Substitutions in a minibinder against a YbaB/EbfC family protein

The target is the YbaB/EbfC family nucleoid-associated protein of Williamsia herbipolensis.

Target sequence: MDLDAIRRSAQQEVAERLAGLAETMAEATRLREQAMSSTASAASRDGMIEIWVNATGTVIRTDLDPDTFRDRRPDELAAEITEVAQAAASIVRGQVEATLAEIRALADPGDLMGKAAALPGFDSLTTAPTPSTDPPESDRRRFR

Starting sequence of the 70-residue minibinder: SESPAERAFRSLARQLAGFFRLLGEAYPDDGAFRAFLRGLRRAAARRRGVPEEDVTDEEIAELFLRALRA

The two are predicted to dock like this:
Amino acid sequence: MDLDAIRRSAQQEVAERLAGLAETMAEATRLREQAMSSTASAASRDGMIEIWVNATGTVIRTDLDPDTFRDRRPDELAAEITEVAQAAASIVRGQVEATLAEIRALADPGDLMGKAAALPGFDSLTTAPTPSTDPPESDRRRFR
Amino acid sequence: SESPAERAFRSLARQLAGFFRLLGEAYPDDGAFRAFLRGLRRAAARRRGVPEEDVTDEEIAELFLRALRA
């Protein structure tokens, strides 16, 4: 039995798992950054009011055509601005959710958990405490 | 002083901690994944002898990486 060959094969398998994980993490991170940089806009029916929002739905730009004031009362204008802002926020929420869906298609926590659970010793790290050989102390001072 | 290998491990752990947070955002209703992360946090707390709230997300990721390398 060649113990060095067995060790090299095991090391290669770990390296491949870590490289695959790193690639998935990098792509998922890129998609998240793309989502966080998303903007959207909406306009009133006549196109005279346009509002832009960032990924959190915060207004970043408002455009009012000079003719916006011609046939509108102040209360009508205020209501339209509110409606357009809400519509823009709804659009960007959809864009962010679509990107999260792409991330879900790329990465599955069930696969990650399944691979971890198959590893030797993982259960001892997560499922049961390691018994202490030291005498018990108060909760905040168990041992040195 | 920190070796290049130690620096690379900590960098990977930070990336993985961010990835765990991202998965939580992408799968907000996955109770099994939340329980998995809580189990890692509990284990990390036991190893350090501290309350779970004192465990950082990076420490959770480090524990996971050590398990992968074992």

All structures here are computer models, and every effect on binding is predicted from them rather than measured.

If the binder takes phenylalanine in place of Leu23 and leucine in place of Phe36, its complex with the target is predicted to form far less readily than that of the starting design, which serves as the reference. Leu23, in helix 1, lies against target Ala107 and Pro109, and Phe36, in helix 2, against target Met113, Ala116 and Phe122. The mutant cannot be placed reliably on the target, and either substitution could be responsible.

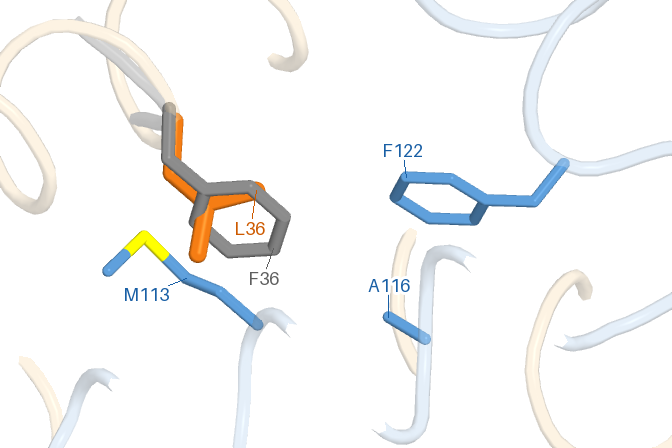
Leucine (orange) in place of Phe36 (gray), laid onto the reference pose, with target Met113, Ala116 and Phe122 (blue). These views use one predicted model apiece and draw its polar contacts as dashes; only those that persist from model to model count as bonds in the text.

With methionine in place of Phe19, predicted binding is far worse. The original ring reaches from helix 1 to target Thr24, Met25, Ala28 and Ala107, joining two separate stretches of the target chain. No dependable pose emerges for the mutant, perhaps because a slender, flexible side chain cannot replace a broad ring.

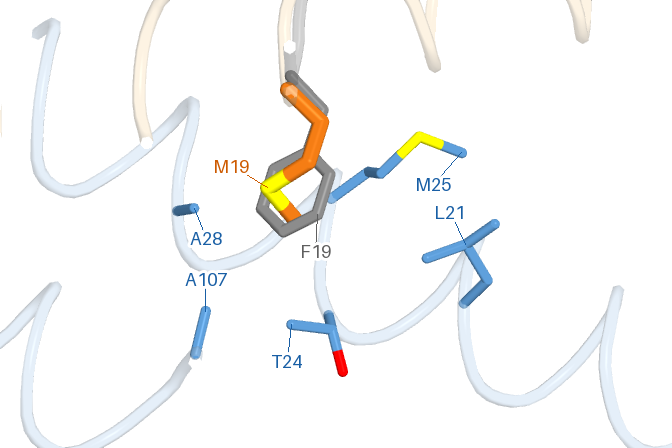
Methionine in place of Phe19, with target Leu21, Thr24, Met25, Ala28 and Ala107.

For the mutant with aspartate in place of Leu22, the computed affinity declines steeply. Leucine rests against target Ala28, Arg32 and Ile103, whereas the mutant has no well-defined binding position. Burying a carboxylate beside nonpolar residues probably costs more than the nearby arginine can repay.

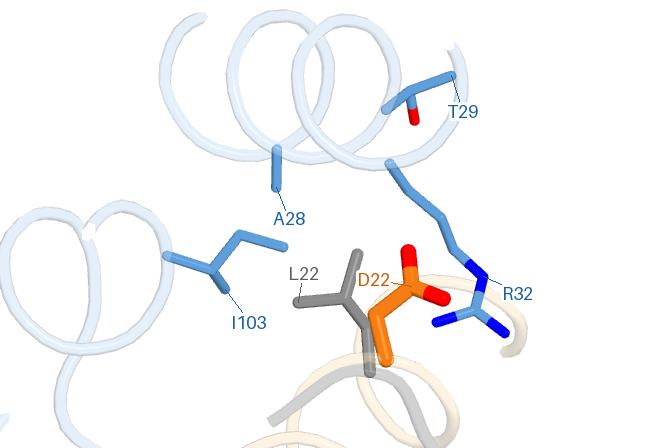
Aspartate in place of Leu22, with target Ala28, Thr29, Arg32 and Ile103.

The joint effect of tyrosine in place of Phe64 and glutamine in place of Ala70 is to strengthen the predicted interaction. In helix 3, tyrosine keeps the ring's packing against target Leu112 and Ala116 and adds a hydrogen bond to the Leu112 backbone. Residue 70 only grazes the target, before and after. Elsewhere, binder Phe19 reaches target Leu112, and binder Leu68 gains a backbone hydrogen bond to target Arg17. The new hydroxyl is the likelier cause, though neither substitution is tested alone. This mutant becomes the reference.

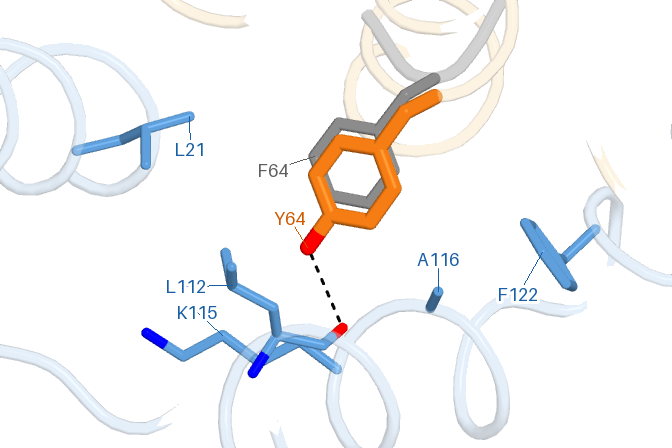
Tyrosine in place of Phe64, with target Leu21, Leu112, Lys115, Ala116 and Phe122.

In the presence of arginine in place of Glu25, modelled binding appears diminished. The glutamate forms a salt bridge with target Arg32, and arginine brings a positive charge to the same spot, presumably turning attraction into repulsion. Binder Ala43 also loses contact with target Thr126.

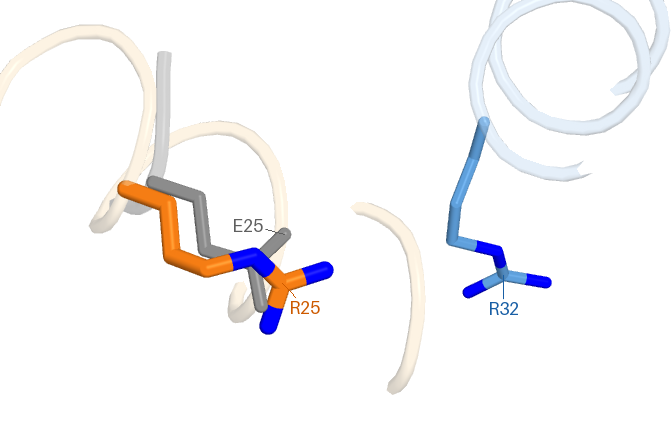
Arginine in place of Glu25, with target Arg32.

If the binder takes tyrosine in place of Leu16, the complex is expected to form far less readily. Leucine fits against target Leu21 and Met25, while the mutant finds no convincing placement. The space may be too tight for a large ring with a polar tip.

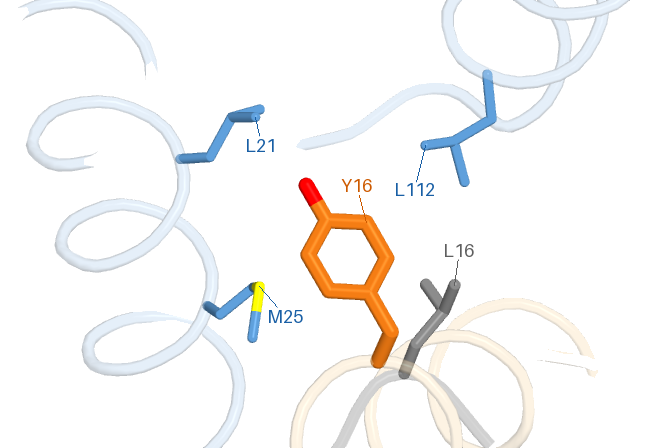
Tyrosine in place of Leu16, with target Leu21, Met25 and Leu112.

With isoleucine in place of Leu23 and threonine in place of Phe36, predicted binding is far worse, and the pose is again uncertain. Threonine is probably too small and polar to cover target Met113, Ala116 and Phe122, and isoleucine may fit target Ala107 and Pro109 less well than leucine. The two effects cannot be separated.

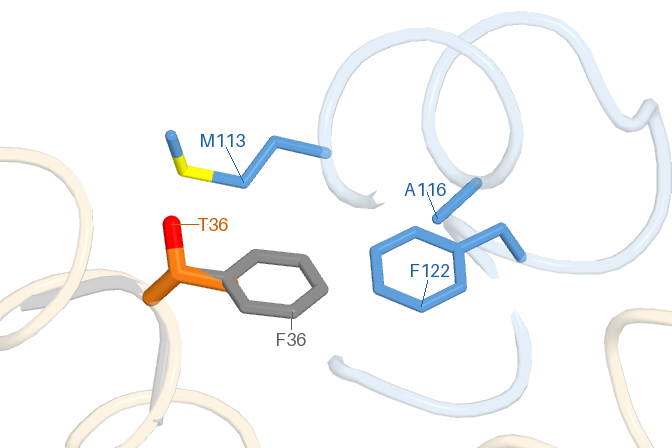
Threonine in place of Phe36, laid onto the reference pose, with target Met113, Ala116 and Phe122.

For the mutant with arginine in place of Gly39, the computed affinity holds steady. Glycine, in helix 2, has no lasting contact, whereas arginine forms a salt bridge with target Asp123 and both packs against and hydrogen-bonds to target Thr126. The cost of desolvating and ordering a long side chain may cancel these gains. The reference is unchanged.

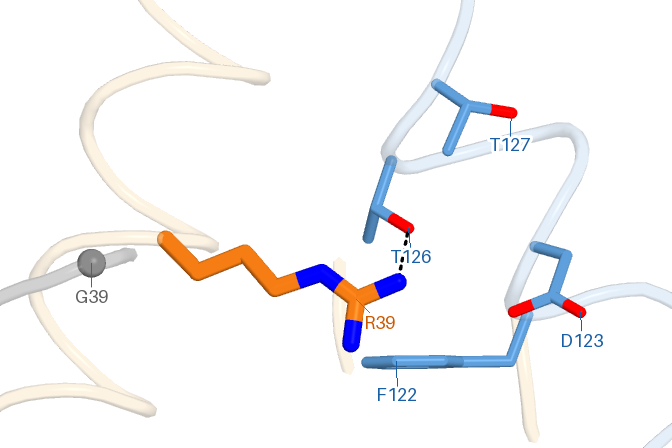
Arginine in place of Gly39, with target Phe122, Asp123, Thr126 and Thr127.

Alanine in place of both Leu16 and Arg69 leaves the predicted interaction much as it is. Binder residue 16 keeps target Met25 but loses Leu21, and residue 69 now only brushes target Val14 and Leu18. The lost packing may matter little, or be offset by a new backbone hydrogen bond between binder Gln70 and target Arg17. Neither substitution is kept.

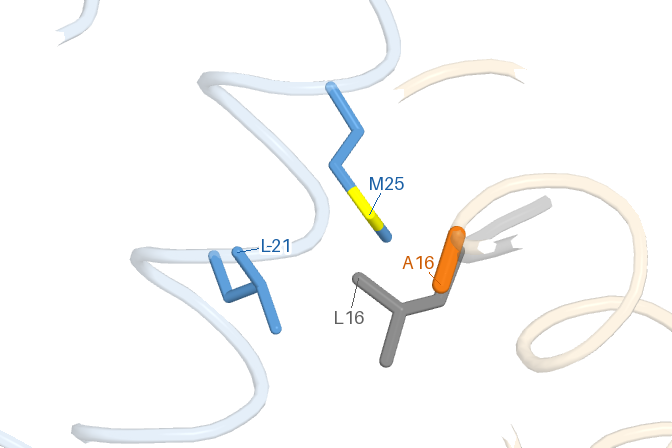
Alanine in place of Leu16, with target Leu21 and Met25.

In the presence of isoleucine in place of Ala67, modelled binding appears enhanced. From helix 3, alanine reaches only target Phe122, while isoleucine also meets Ala116, Leu119 and Leu125. Filling this hydrophobic hollow seems to outweigh the contacts lost between binder Leu40 and target Phe122 and between binder Leu63 and target Leu125. This mutant becomes the reference.

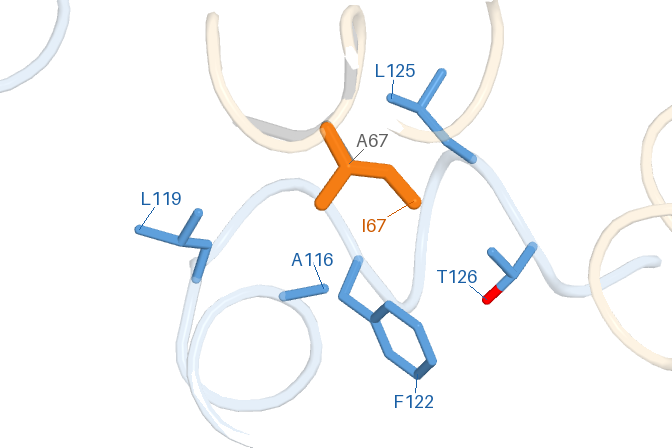
Isoleucine in place of Ala67, with target Ala116, Leu119, Phe122, Leu125 and Thr126.

If the binder takes histidine in place of Arg34, the complex is predicted to form less readily. Neither residue touches the target consistently, and binder Ala43 even gains target Leu125, so the contacts do not explain the result. One possibility is that histidine, a poorer helix former, unsettles helix 2.

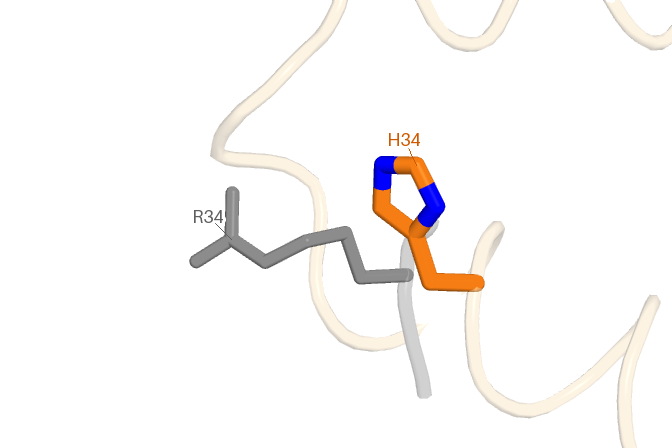
Histidine in place of Arg34, with no target residue near enough to be drawn.

With valine in place of Ala26, predicted binding is better. At this end of helix 1, valine preserves alanine's backbone hydrogen bond to target Arg104 and adds packing against target Ile103 and Arg104, which plausibly accounts for the gain. Binder Leu63 also recovers target Leu125. The substitution is carried into the reference.

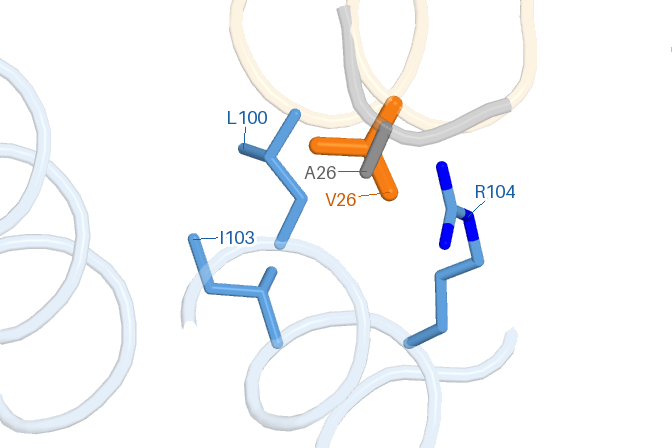
Valine in place of Ala26, with target Leu100, Ile103 and Arg104.

For the mutant with valine in place of Leu16, the computed affinity is essentially unchanged. The shorter side chain keeps target Met25 and gives up target Leu21, which binder Phe19 now touches, while binder Leu12 loses target Met25. The position seems to tolerate smaller nonpolar residues, but the reference keeps leucine.

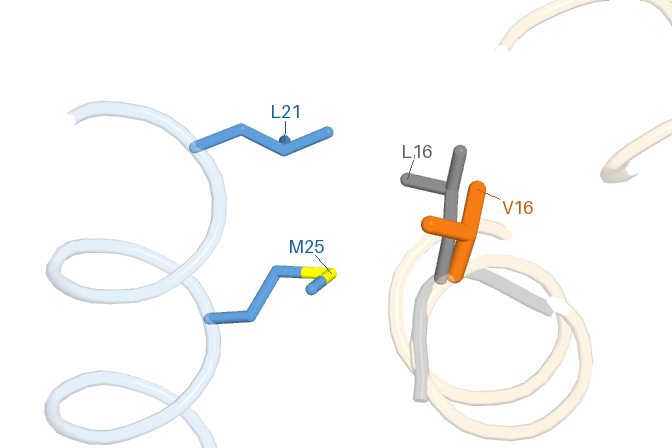
Valine in place of Leu16, with target Leu21 and Met25.

Arginine in place of Gly39, now on the reference containing Val26 and Ile67, makes little difference to the predicted interaction. Unlike glycine, it engages target Asp123 and Thr126, this time also lying against Phe122, and binder Leu23 gains target Ala107. The added contacts again seem only to repay their cost, and the substitution is not retained.

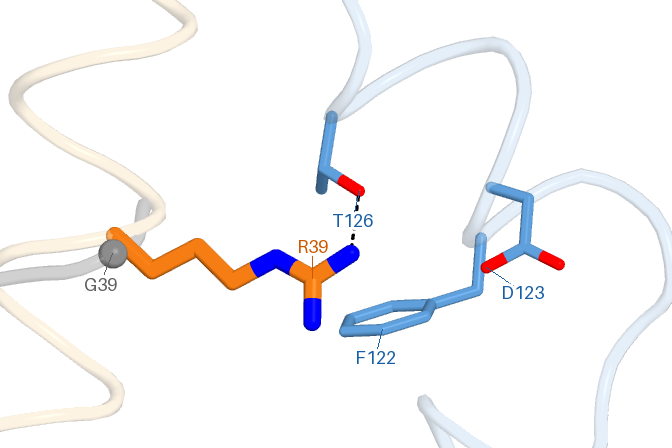
Arginine in place of Gly39, with target Phe122, Asp123 and Thr126.

In the presence of histidine in place of Arg34 and arginine in place of Gly39, modelled binding appears greatly diminished. Arg39 bonds to target Asp123 and Thr126, and residue 34 still has no stable contact. Packing changes elsewhere: binder Phe33 exchanges target Met113 for Leu112, and binder Leu12 and Val26 lose target Met25 and Ile103, respectively. Since Arg39 alone is neutral, histidine is the probable cause.

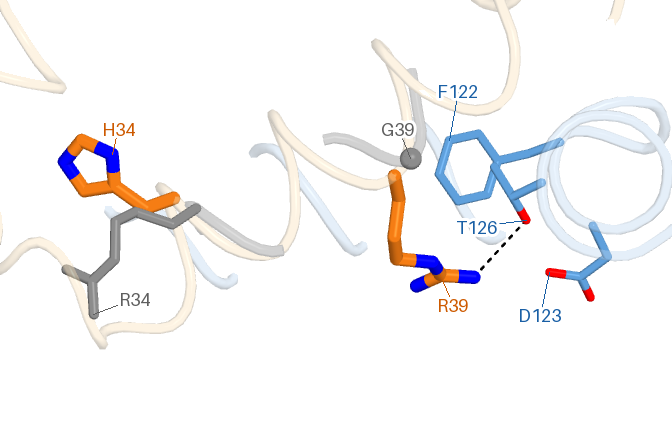
Arginine in place of Gly39 and histidine in place of Arg34, with target Phe122, Asp123 and Thr126.

If the current reference takes only histidine in place of Arg34, the complex is expected to form far less readily. The binder shifts on the target, and its Leu12, Val26 and Phe33 lose the same contacts as in the preceding mutant, although its Phe33 and Phe36 gain target Leu112. Residue 34 itself has no steady partner on the target, which suggests an indirect effect through the binder's own structure.

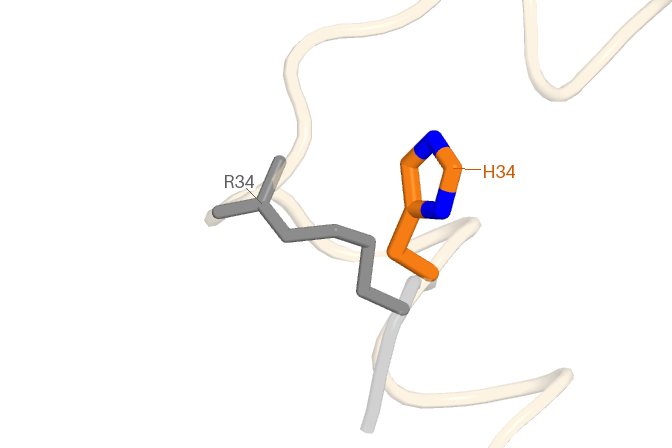
Histidine in place of Arg34, with no target residue close enough to show.

With valine in place of Leu16 and histidine in place of Arg34, predicted binding is worse. As with valine alone, target Leu21 passes from binder residue 16 to Phe19, and binder Leu12 loses target Met25. The pose also shifts. Because valine alone is neutral, the decline again points to histidine, despite its lack of direct contacts.

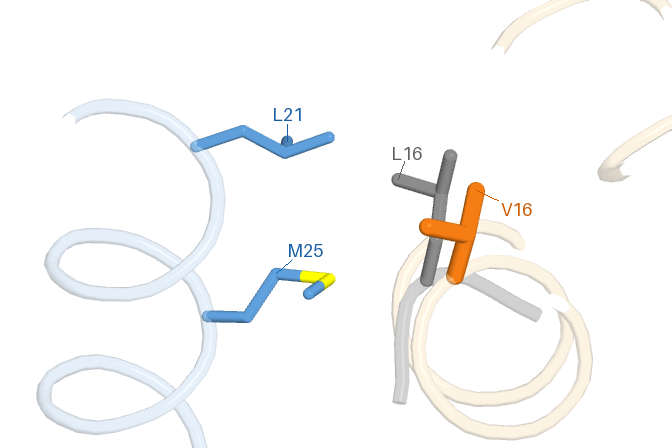
Valine in place of Leu16, with target Leu21 and Met25.

For the mutant with leucine in place of Val26, the computed affinity holds steady. Leucine keeps target Ile103 and reaches Leu100, but gives up both the packing and the hydrogen bond with target Arg104. Nearby, binder Leu23 gains target Ala107, while binder Phe19 and Leu22 lose target Thr24 and Ala28, respectively. The exchange appears roughly even, and valine stays.

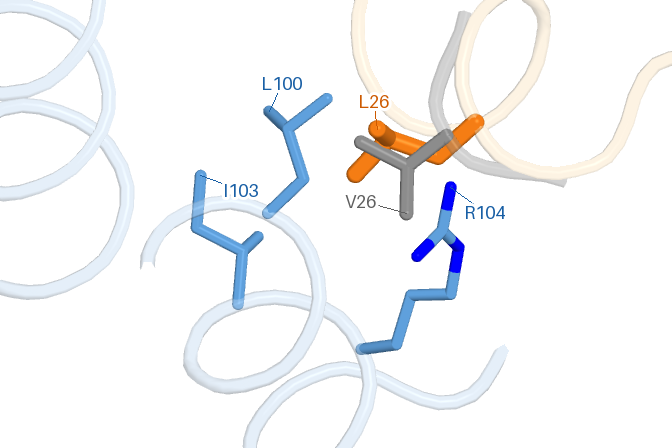
Leucine in place of Val26, with target Leu100, Ile103 and Arg104.

Glutamate in place of Gln15 leaves the predicted interaction about the same. Both side chains lie against target Met25, so this helix 1 contact probably depends on their similar shape more than on charge. The reference is retained.

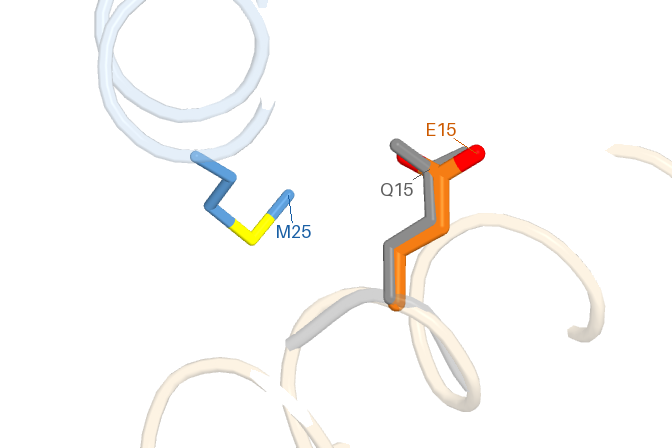
Glutamate in place of Gln15, with target Met25.

The best design overall carries valine in place of Ala26, tyrosine in place of Phe64, isoleucine in place of Ala67 and glutamine in place of Ala70. It is predicted to bind far better than the starting design, and its interface is modelled with confidence.

Its sequence is: SESPAERAFRSLARQLAGFFRLLGEVYPDDGAFRAFLRGLRRAAARRRGVPEEDVTDEEIAELYLRILRQ

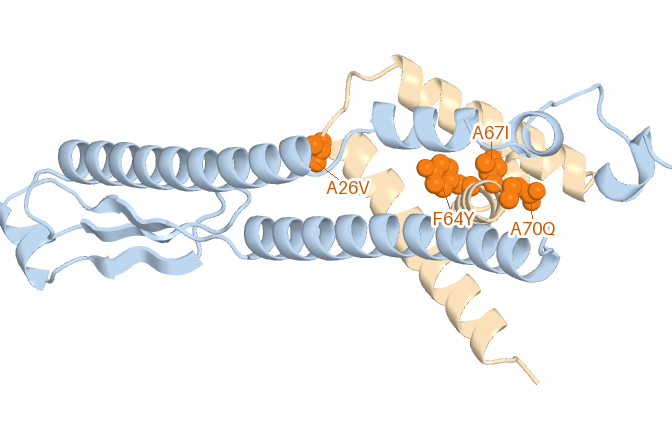
The whole final complex, with the target pale blue, the binder pale orange and the side chains that differ from the start as orange spheres.

The predictions favor a largely hydrophobic interface spread across all three binder helices. In helix 1, they favor an aromatic ring at position 19 against target Met25 and its neighbours, leucine at 22 against target Ala28 and Ile103, an acidic residue at 25 facing target Arg32, and valine or leucine at 26 beside target Ile103. Binder Leu23 and Phe36 are best kept, although they are only ever changed together. Binder Tyr27 and Phe33 cover target Pro109 but remain untested. In helix 3, the favored residues are isoleucine at 67, filling the hollow around target Phe122, and tyrosine at 64, bonding to the backbone of target Leu112, though the tyrosine's benefit is seen only alongside Gln70.

The predictions argue against methionine at binder position 19, aspartate at 22, a positive charge at 25 and a bulky ring at 16, where smaller nonpolar residues are tolerated. They also disfavor histidine in place of Arg34, even though it lies outside the interface. Added charges at 15 and 39 bring no clear predicted gain, whereas modestly enlarging an alanine that already faces nonpolar target surface does.